Mutating a minibinder against a nucleotidyltransferase family protein

The target is a nucleotidyltransferase family protein from Azonexaceae.

Target sequence: MKAPSERVAYGLPLSDLKRILAVLAQEPAIRRVILFGSRAKWNFRNGSDIDLCLEAPALDPGKVSRLASDLDDLLLPWKIDLILRHEIQHPGLVDHIQRVGIPLVIGMAAAQ

Starting binder: SNAEQFKKLEGLSMDELYAIQDEVFNQAVAAIQAGKSEREIRRLRQIHDDMMDFRRSVAARRAAQ

In silico complex, binder last:
Amino acid sequence: MKAPSERVAYGLPLSDLKRILAVLAQEPAIRRVILFGSRAKWNFRNGSDIDLCLEAPALDPGKVSRLASDLDDLLLPWKIDLILRHEIQHPGLVDHIQRVGIPLVIGMAAAQ
Amino acid sequence: SNAEQFKKLEGLSMDELYAIQDEVFNQAVAAIQAGKSEREIRRLRQIHDDMMDFRRSVAARRAAQ
Repeated sequence: MKAPSERVAYGLPLSDLKRILAVLAQEPAIRRVILFGSRAKWNFRNGSDIDLCLEAPALDPGKVSRLASDLDDLLLPWKIDLILRHEIQHPGLVDHIQRVGIPLVIGMAAAQ
Repeated sequence: SNAEQFKKLEGLSMDELYAIQDEVFNQAVAAIQAGKSEREIRRLRQIHDDMMDFRRSVAARRAAQ
């Protein structure tokens, strides 16, 4: 049976968002995942990027590349951009995330 | 490259460029739903990413007049 009224969060099917968060939940060094960019501002199109800021001060930078690869392998239609909060040098981006960033519940995938 | 194919679109309105961008995204979604190969899905995602970059560059060039 098709689900024409699939639940949606931030313009994303909830099932796809759960898959993204499940990948990130595998890394215990991630304390928070913060959605930012056009989806956080509610100024997006269906194909807009998914911009995620990771609060993960203990995360090895090499593992960010691994997470990005795992997300890409989900074969979702969106580009998913990951940045580490503590590596952001642009003050305007920090201000944007502080003003409009939306914390995502990592355990959402575990609750299924 | 996709940039050369997009040159034909340089004169379109921003609304028309957005509509093309949306259509390419819909093709990627449709390919996923149809169970197309990983290669085809990645191809369509790349076309969509390149179209977004092209649209943004058109917007930037027009704003810099």

All structures here are computed rather than measured, as is every judgment of whether a mutation strengthens, weakens or preserves binding.

The first design combines F25A and R42N. F25, in the binder's second helix, lies against target loop residues N46, G47, P77 and W78, while R42, in the third, forms salt bridges with the target's D72 and D73 and touches its L75. From the prediction, it seems that this variant binds far less strongly than its parent, the starting binder. No reliable pose emerges, probably because a broad aromatic contact and a charge pairing disappear together.

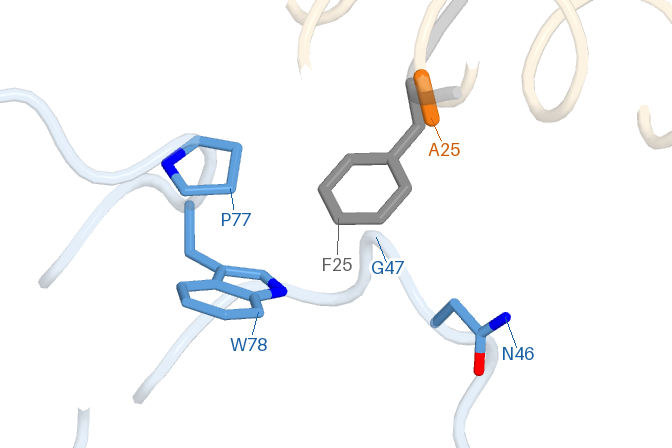
F25A laid onto the parent's pose, with the old side chain gray, the new one orange and target residues N46, G47, P77 and W78 blue. Throughout, dashed lines are the polar contacts of just the one model drawn; the text counts only contacts that most of the models share.

Y18F and I32T both fall in the second helix, where Y18 rests on the target's R45 and I32 on its L76 and P77. Modelled with the target, the variant appears a much weaker binder, with no dependable placement. Losing the tyrosine hydroxyl could matter, as could putting a small polar threonine against a nonpolar patch.

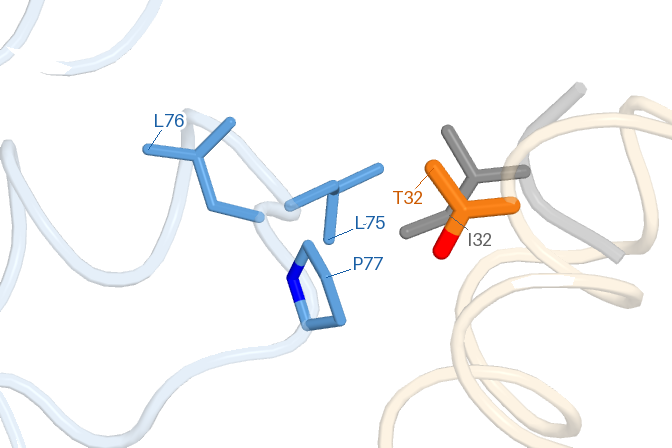
I32T beside target residues L75, L76 and P77.

Y18H revisits the tyrosine, alongside R45W. The binder's own R45, in the third helix, pairs with target D72, hydrogen bonds to the L76 backbone and lies on P77. With these mutations, predicted affinity falls sharply. The binder's position becomes uncertain; tryptophan cannot supply arginine's charge, though the histidine may share the blame.

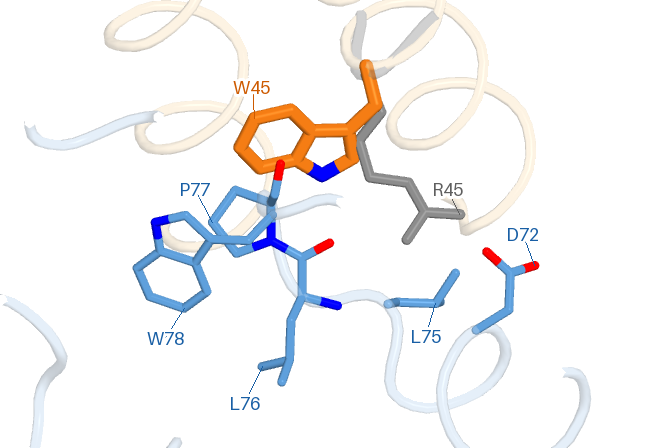
R45W laid onto the parent's pose near target D72, L76 and P77.

Next come D22R and E38D. In the second helix D22 forms a salt bridge with target R45, and in the third E38 leans on target L75. For the binder carrying both, computed association is heavily disfavored relative to the parent. There is no trustworthy complex to inspect, but an arginine facing another arginine should repel, and aspartate has less reach toward the leucine.

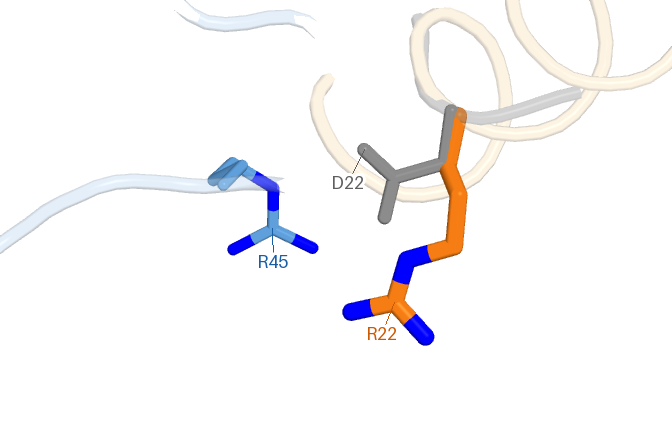
D22R laid onto the parent's pose near target R45.

F54Y and R56K lie late in the third helix, where F54 has no steady target contact and R56 only grazes target D49. Our model estimates that the pair improves binding, so this design becomes the parent. Y54 stays off the target and K56 still only grazes it, while the binder's D49 gains a contact with target K79. These small changes do not clearly explain the gain.

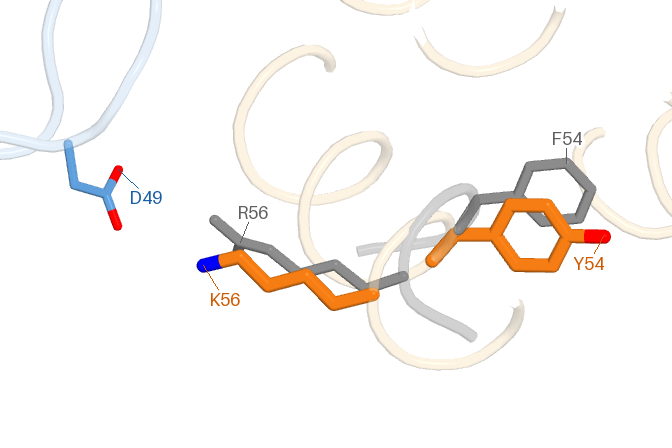
R56K and F54Y, with target D49.

A28K and I32K replace an alanine that brushes target P77 and the isoleucine resting on L76 and P77. In the calculation, this variant seems to bind far more weakly than the parent, and its pose is unresolved. Charged lysines are presumably poor partners for a leucine and proline surface.

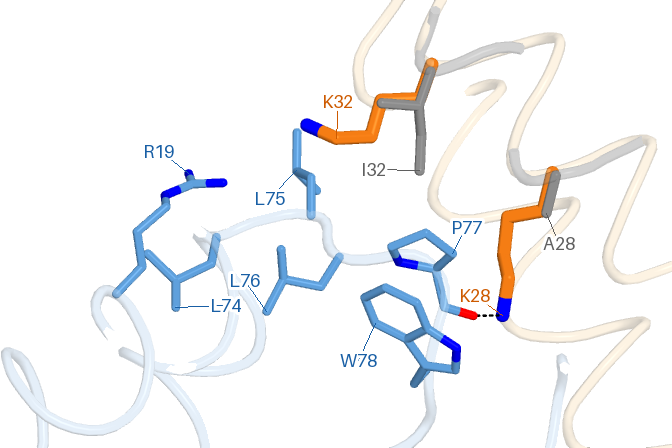
I32K and A28K near target L75, L76, P77 and W78.

H48D and M52Y alter the third helix, where H48 sits against target G47 and M52 lightly touches target G47 and D49. The modelled variant looks a much poorer binder. It has no convincing pose, so I can only infer that a new negative charge near the target's D49, or a bulky ring near its loop, fits badly.

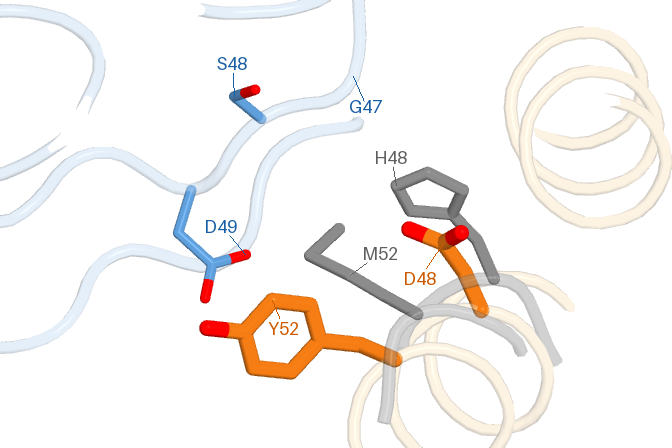
M52Y and H48D beside target G47, S48 and D49.

F25D with R42N again replaces the ring lying on the target's loops and the arginine paired with its D72 and D73. Affinity is expected to drop steeply, and the binder cannot be placed with confidence. Aspartate, like alanine, lacks the ring's surface, but both designs also carry R42N, which could account for much of the loss.

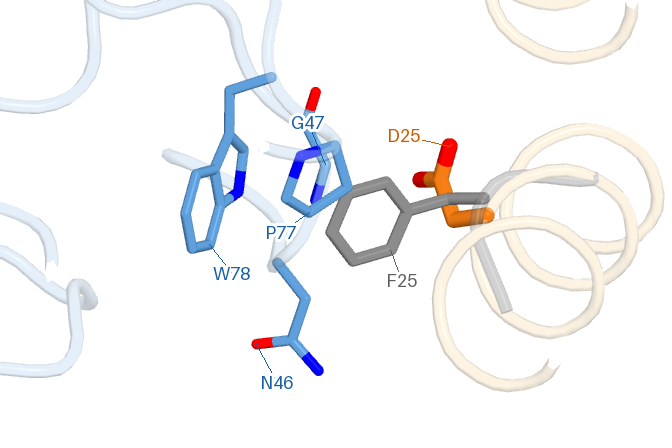
F25D laid onto the parent's pose near target N46, G47, P77 and W78.

F25W enlarges that same ring, and D49E lengthens a binder aspartate that touches target K79 and sits close to the like-charged target D49. Predicted association is strongly disfavored against the parent. Yet W25 keeps the phenylalanine's partners and E49 still touches K79. The contacts offer no explanation, although tryptophan may simply be too large here.

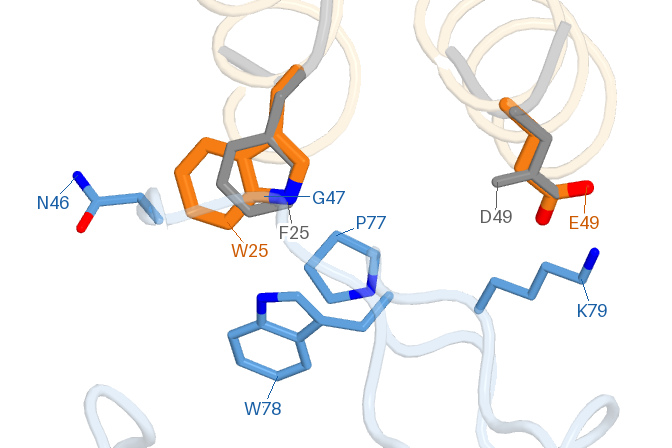
F25W and D49E with target N46, G47, P77, W78 and K79.

I41F and R45Y change a third-helix isoleucine that skims target L75 and the arginine that holds target D72 and the L76 backbone. The model estimates a large loss of binding and finds no firm pose. Tyrosine, like tryptophan, cannot make the salt bridge, and the added bulk at 41 may compound that.

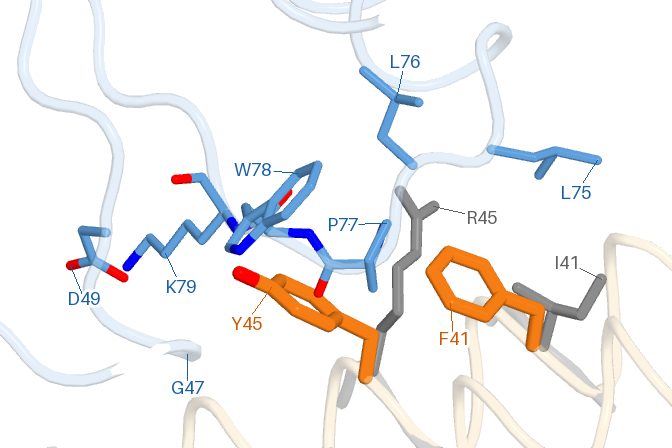
R45Y and I41F laid onto the parent's pose near target L75, L76 and P77.

Q21A removes a second-helix glutamine at the fringe of target R45, while F25W again replaces the ring on the target's loops. It seems from the model that the variant binds much less strongly than the parent. A21 makes no steady contact, and W25 retains the usual partners. Similar losses with different companion mutations cast suspicion on the tryptophan, though it is never tested alone.

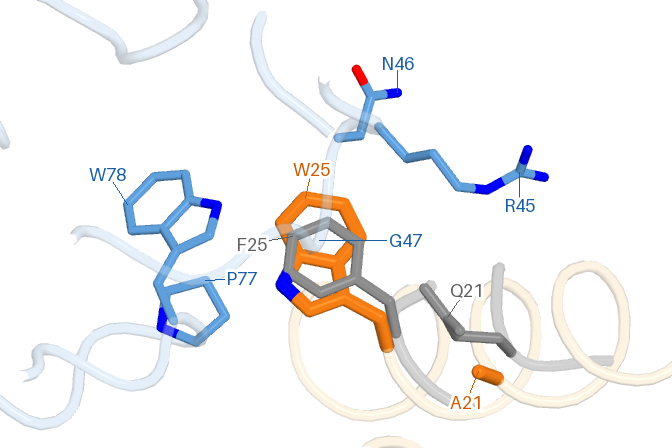
F25W and Q21A with target R45, N46, G47, P77 and W78.

D49F and M52Q replace the binder aspartate near target D49 and K79, and the methionine that just reaches target G47 and D49. Modelled in the complex, this variant appears a stronger binder, and it becomes the parent, keeping F54Y and R56K. F49 lies against target W78 and K79, and Q52 hydrogen bonds to target D49. Elsewhere, the binder's I32 and Q33 pick up target M1, and its R45 trades contact with P77 for L75. Relieved repulsion, new aromatic packing and the hydrogen bond could all contribute, so neither mutation gets sole credit.

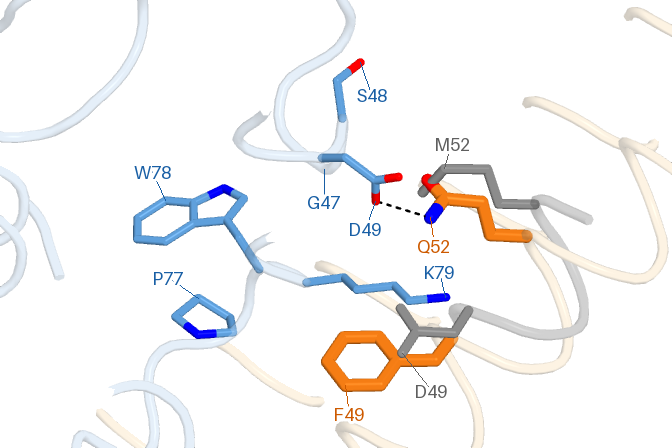
D49F and M52Q with target G47, D49, W78 and K79.

Q5D changes a first-helix residue with no steady target contact, and E38P the glutamate leaning on target L75. With both, predicted affinity stays about where it was, and the parent is retained. D5 remains off the interface and P38 still touches L75. That contact apparently needs no negative charge, and proline is often tolerated near the start of a helix.

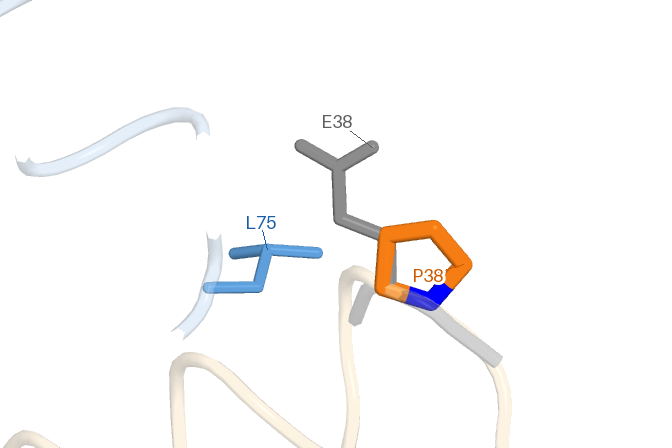
E38P beside target L75.

F25Y adds a hydroxyl to the ring on the target's loops, and F49V shrinks the residue covering target W78 and K79. For this binder, computed association is less favorable than for the parent. Y25 keeps its partners, but V49 touches only K79. The binder's I32 loses target M1, while its R45 shifts from L75 back to P77 and gains a hydrogen bond to the D72 backbone. Losing the W78 contact is a plausible cause, though the hydroxyl may also cost something.

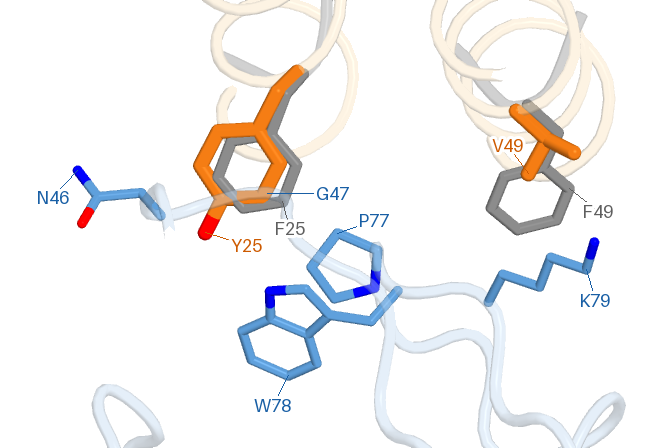
F25Y and F49V with target N46, G47, P77, W78 and K79.

R42I and R45S replace both binder arginines that pair with the target's acidic D72 and D73 patch and flank its L75. Our model estimates greatly diminished binding, with no settled pose. Neither replacement carries a charge, so the aspartates are presumably left without partners.

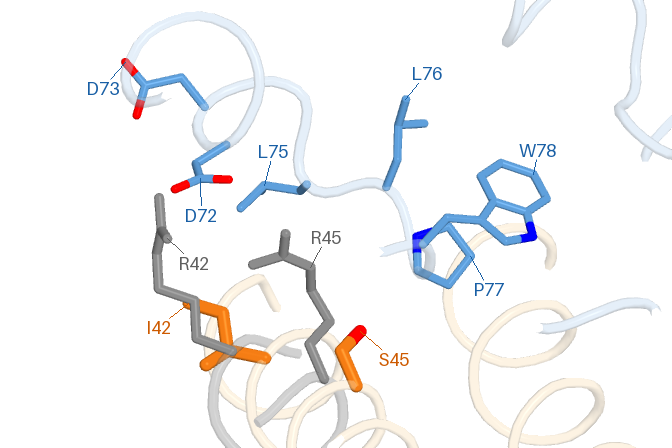
R45S and R42I near target D72, D73, L75 and L76.

D22A and R45L change the binder aspartate paired with target R45 and the binder arginine paired with target D72. The variant seems, by prediction, to bind far less strongly than the parent. Its placement is unreliable, which fits the removal of complementary charges from separate parts of the interface.

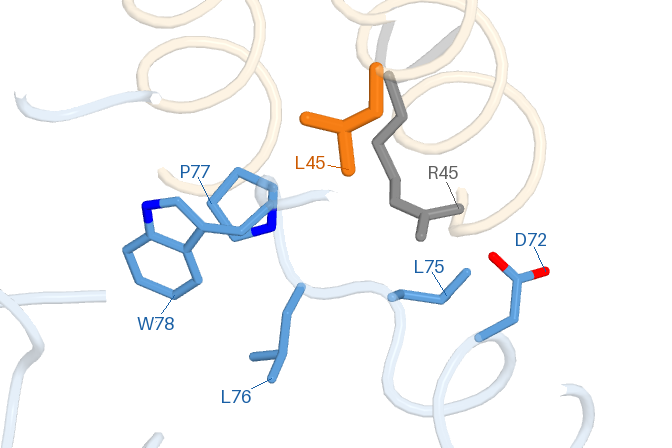
R45L laid onto the parent's pose near target D72, L75 and L76.

I32A and I41V trim the isoleucine now resting on target M1 and P77 and the one skimming target L75. In the modelled complex, the variant appears a much weaker binder. A32 loses steady contact and neighboring Q33 lets go of M1, whereas V41 still skims L75. This points toward lost packing at 32, without isolating it.

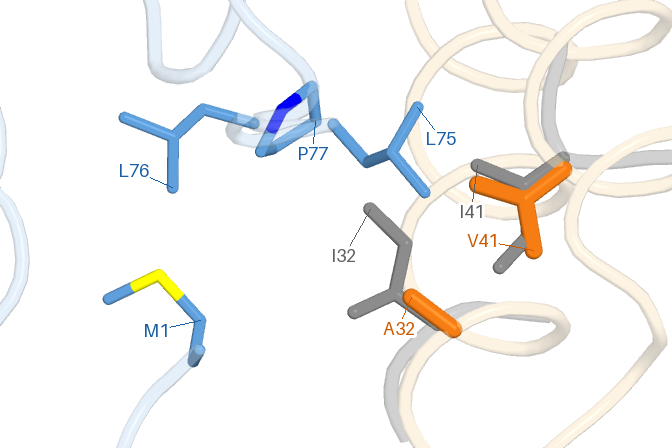
I32A and I41V with target M1, L75, L76 and P77.

I32V and I41D alter the same isoleucines, beside target M1, P77 and L75. Affinity is expected to decrease greatly, and no credible pose results. Valine may fall short of the target, and aspartate puts a charge beside a leucine, not far from the target's acidic patch.

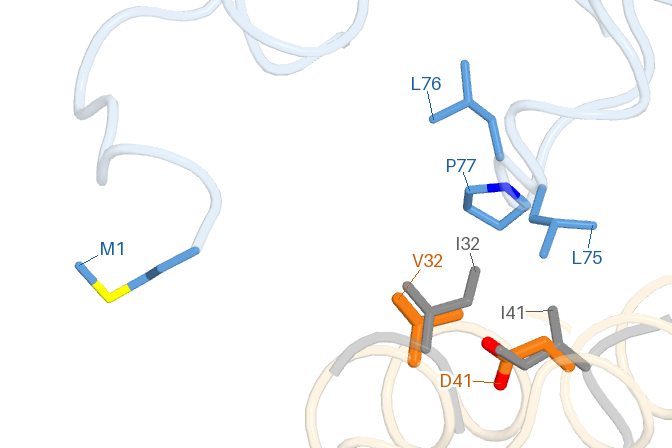
I32V and I41D near target M1, L75, L76 and P77.

Q33M changes the second-helix glutamine touching target M1, and R45M the binder arginine engaging target D72, L75 and the L76 backbone. Computed association is far less favorable than for the parent. M33 keeps M1, M45 lies on L76 and P77, and the binder's V29 and I41 gain packing on M1 and L75 respectively. However, position 45 loses its salt bridge and hydrogen bond, and the binder's R42 gives up D73 while gaining a hydrogen bond to the D72 backbone. Extra nonpolar contact apparently cannot make up for the lost charge pairing.

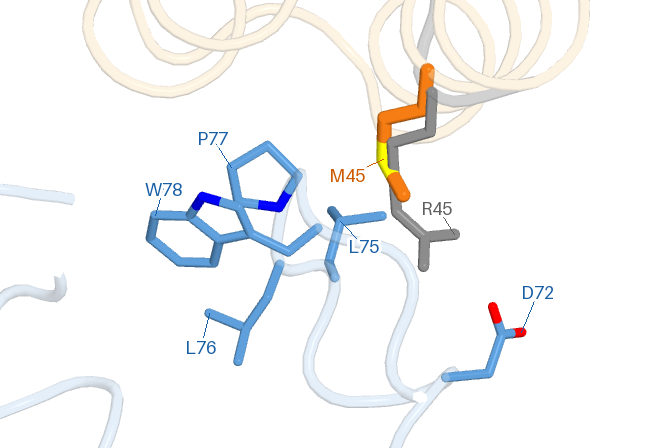
R45M with target D72, L75, L76 and P77.

The best design overall carries D49F, M52Q, F54Y and R56K. It is predicted to bind far better than the starting binder, with a confidently modelled interface.

Final binder: SNAEQFKKLEGLSMDELYAIQDEVFNQAVAAIQAGKSEREIRRLRQIHFDMQDYRKSVAARRAAQ

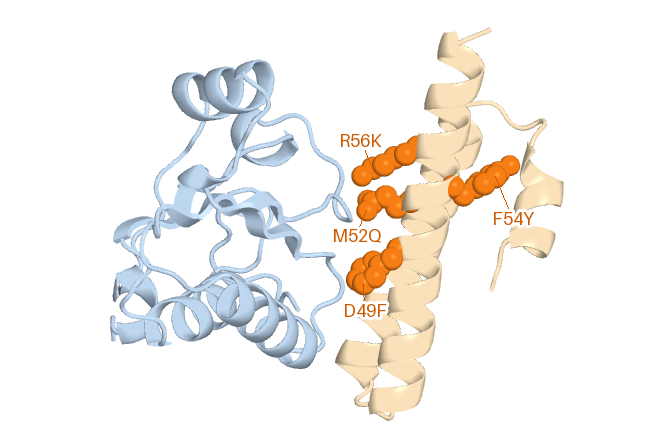
The final complex, with the target pale blue, the binder pale orange and side chains that differ from the start as orange spheres.

Since the mutations always come in pairs, preferences at single positions are inferences. The predictions favor a binder with arginines at 42 and 45 for the target's D72, D73 and L76 backbone, and aspartate at 22 for the target's R45. Between these charged sites they favor nonpolar cover for the target's loops: phenylalanine at 25, valine at 29 and isoleucine at 32 around P77, and phenylalanine at 49 on W78 and K79. The target's D49 is best met by a hydrogen-bonding or positive partner, here Q52 and K56, the latter forming a salt bridge in the final model. The binder's Y18 and H48 are worth keeping, while positions 5 and 38 show some tolerance.

The predictions argue against neutral replacements for either arginine, smaller or charged residues at 25 and 32, tryptophan at 25, and like charges facing the target's R45 or D49.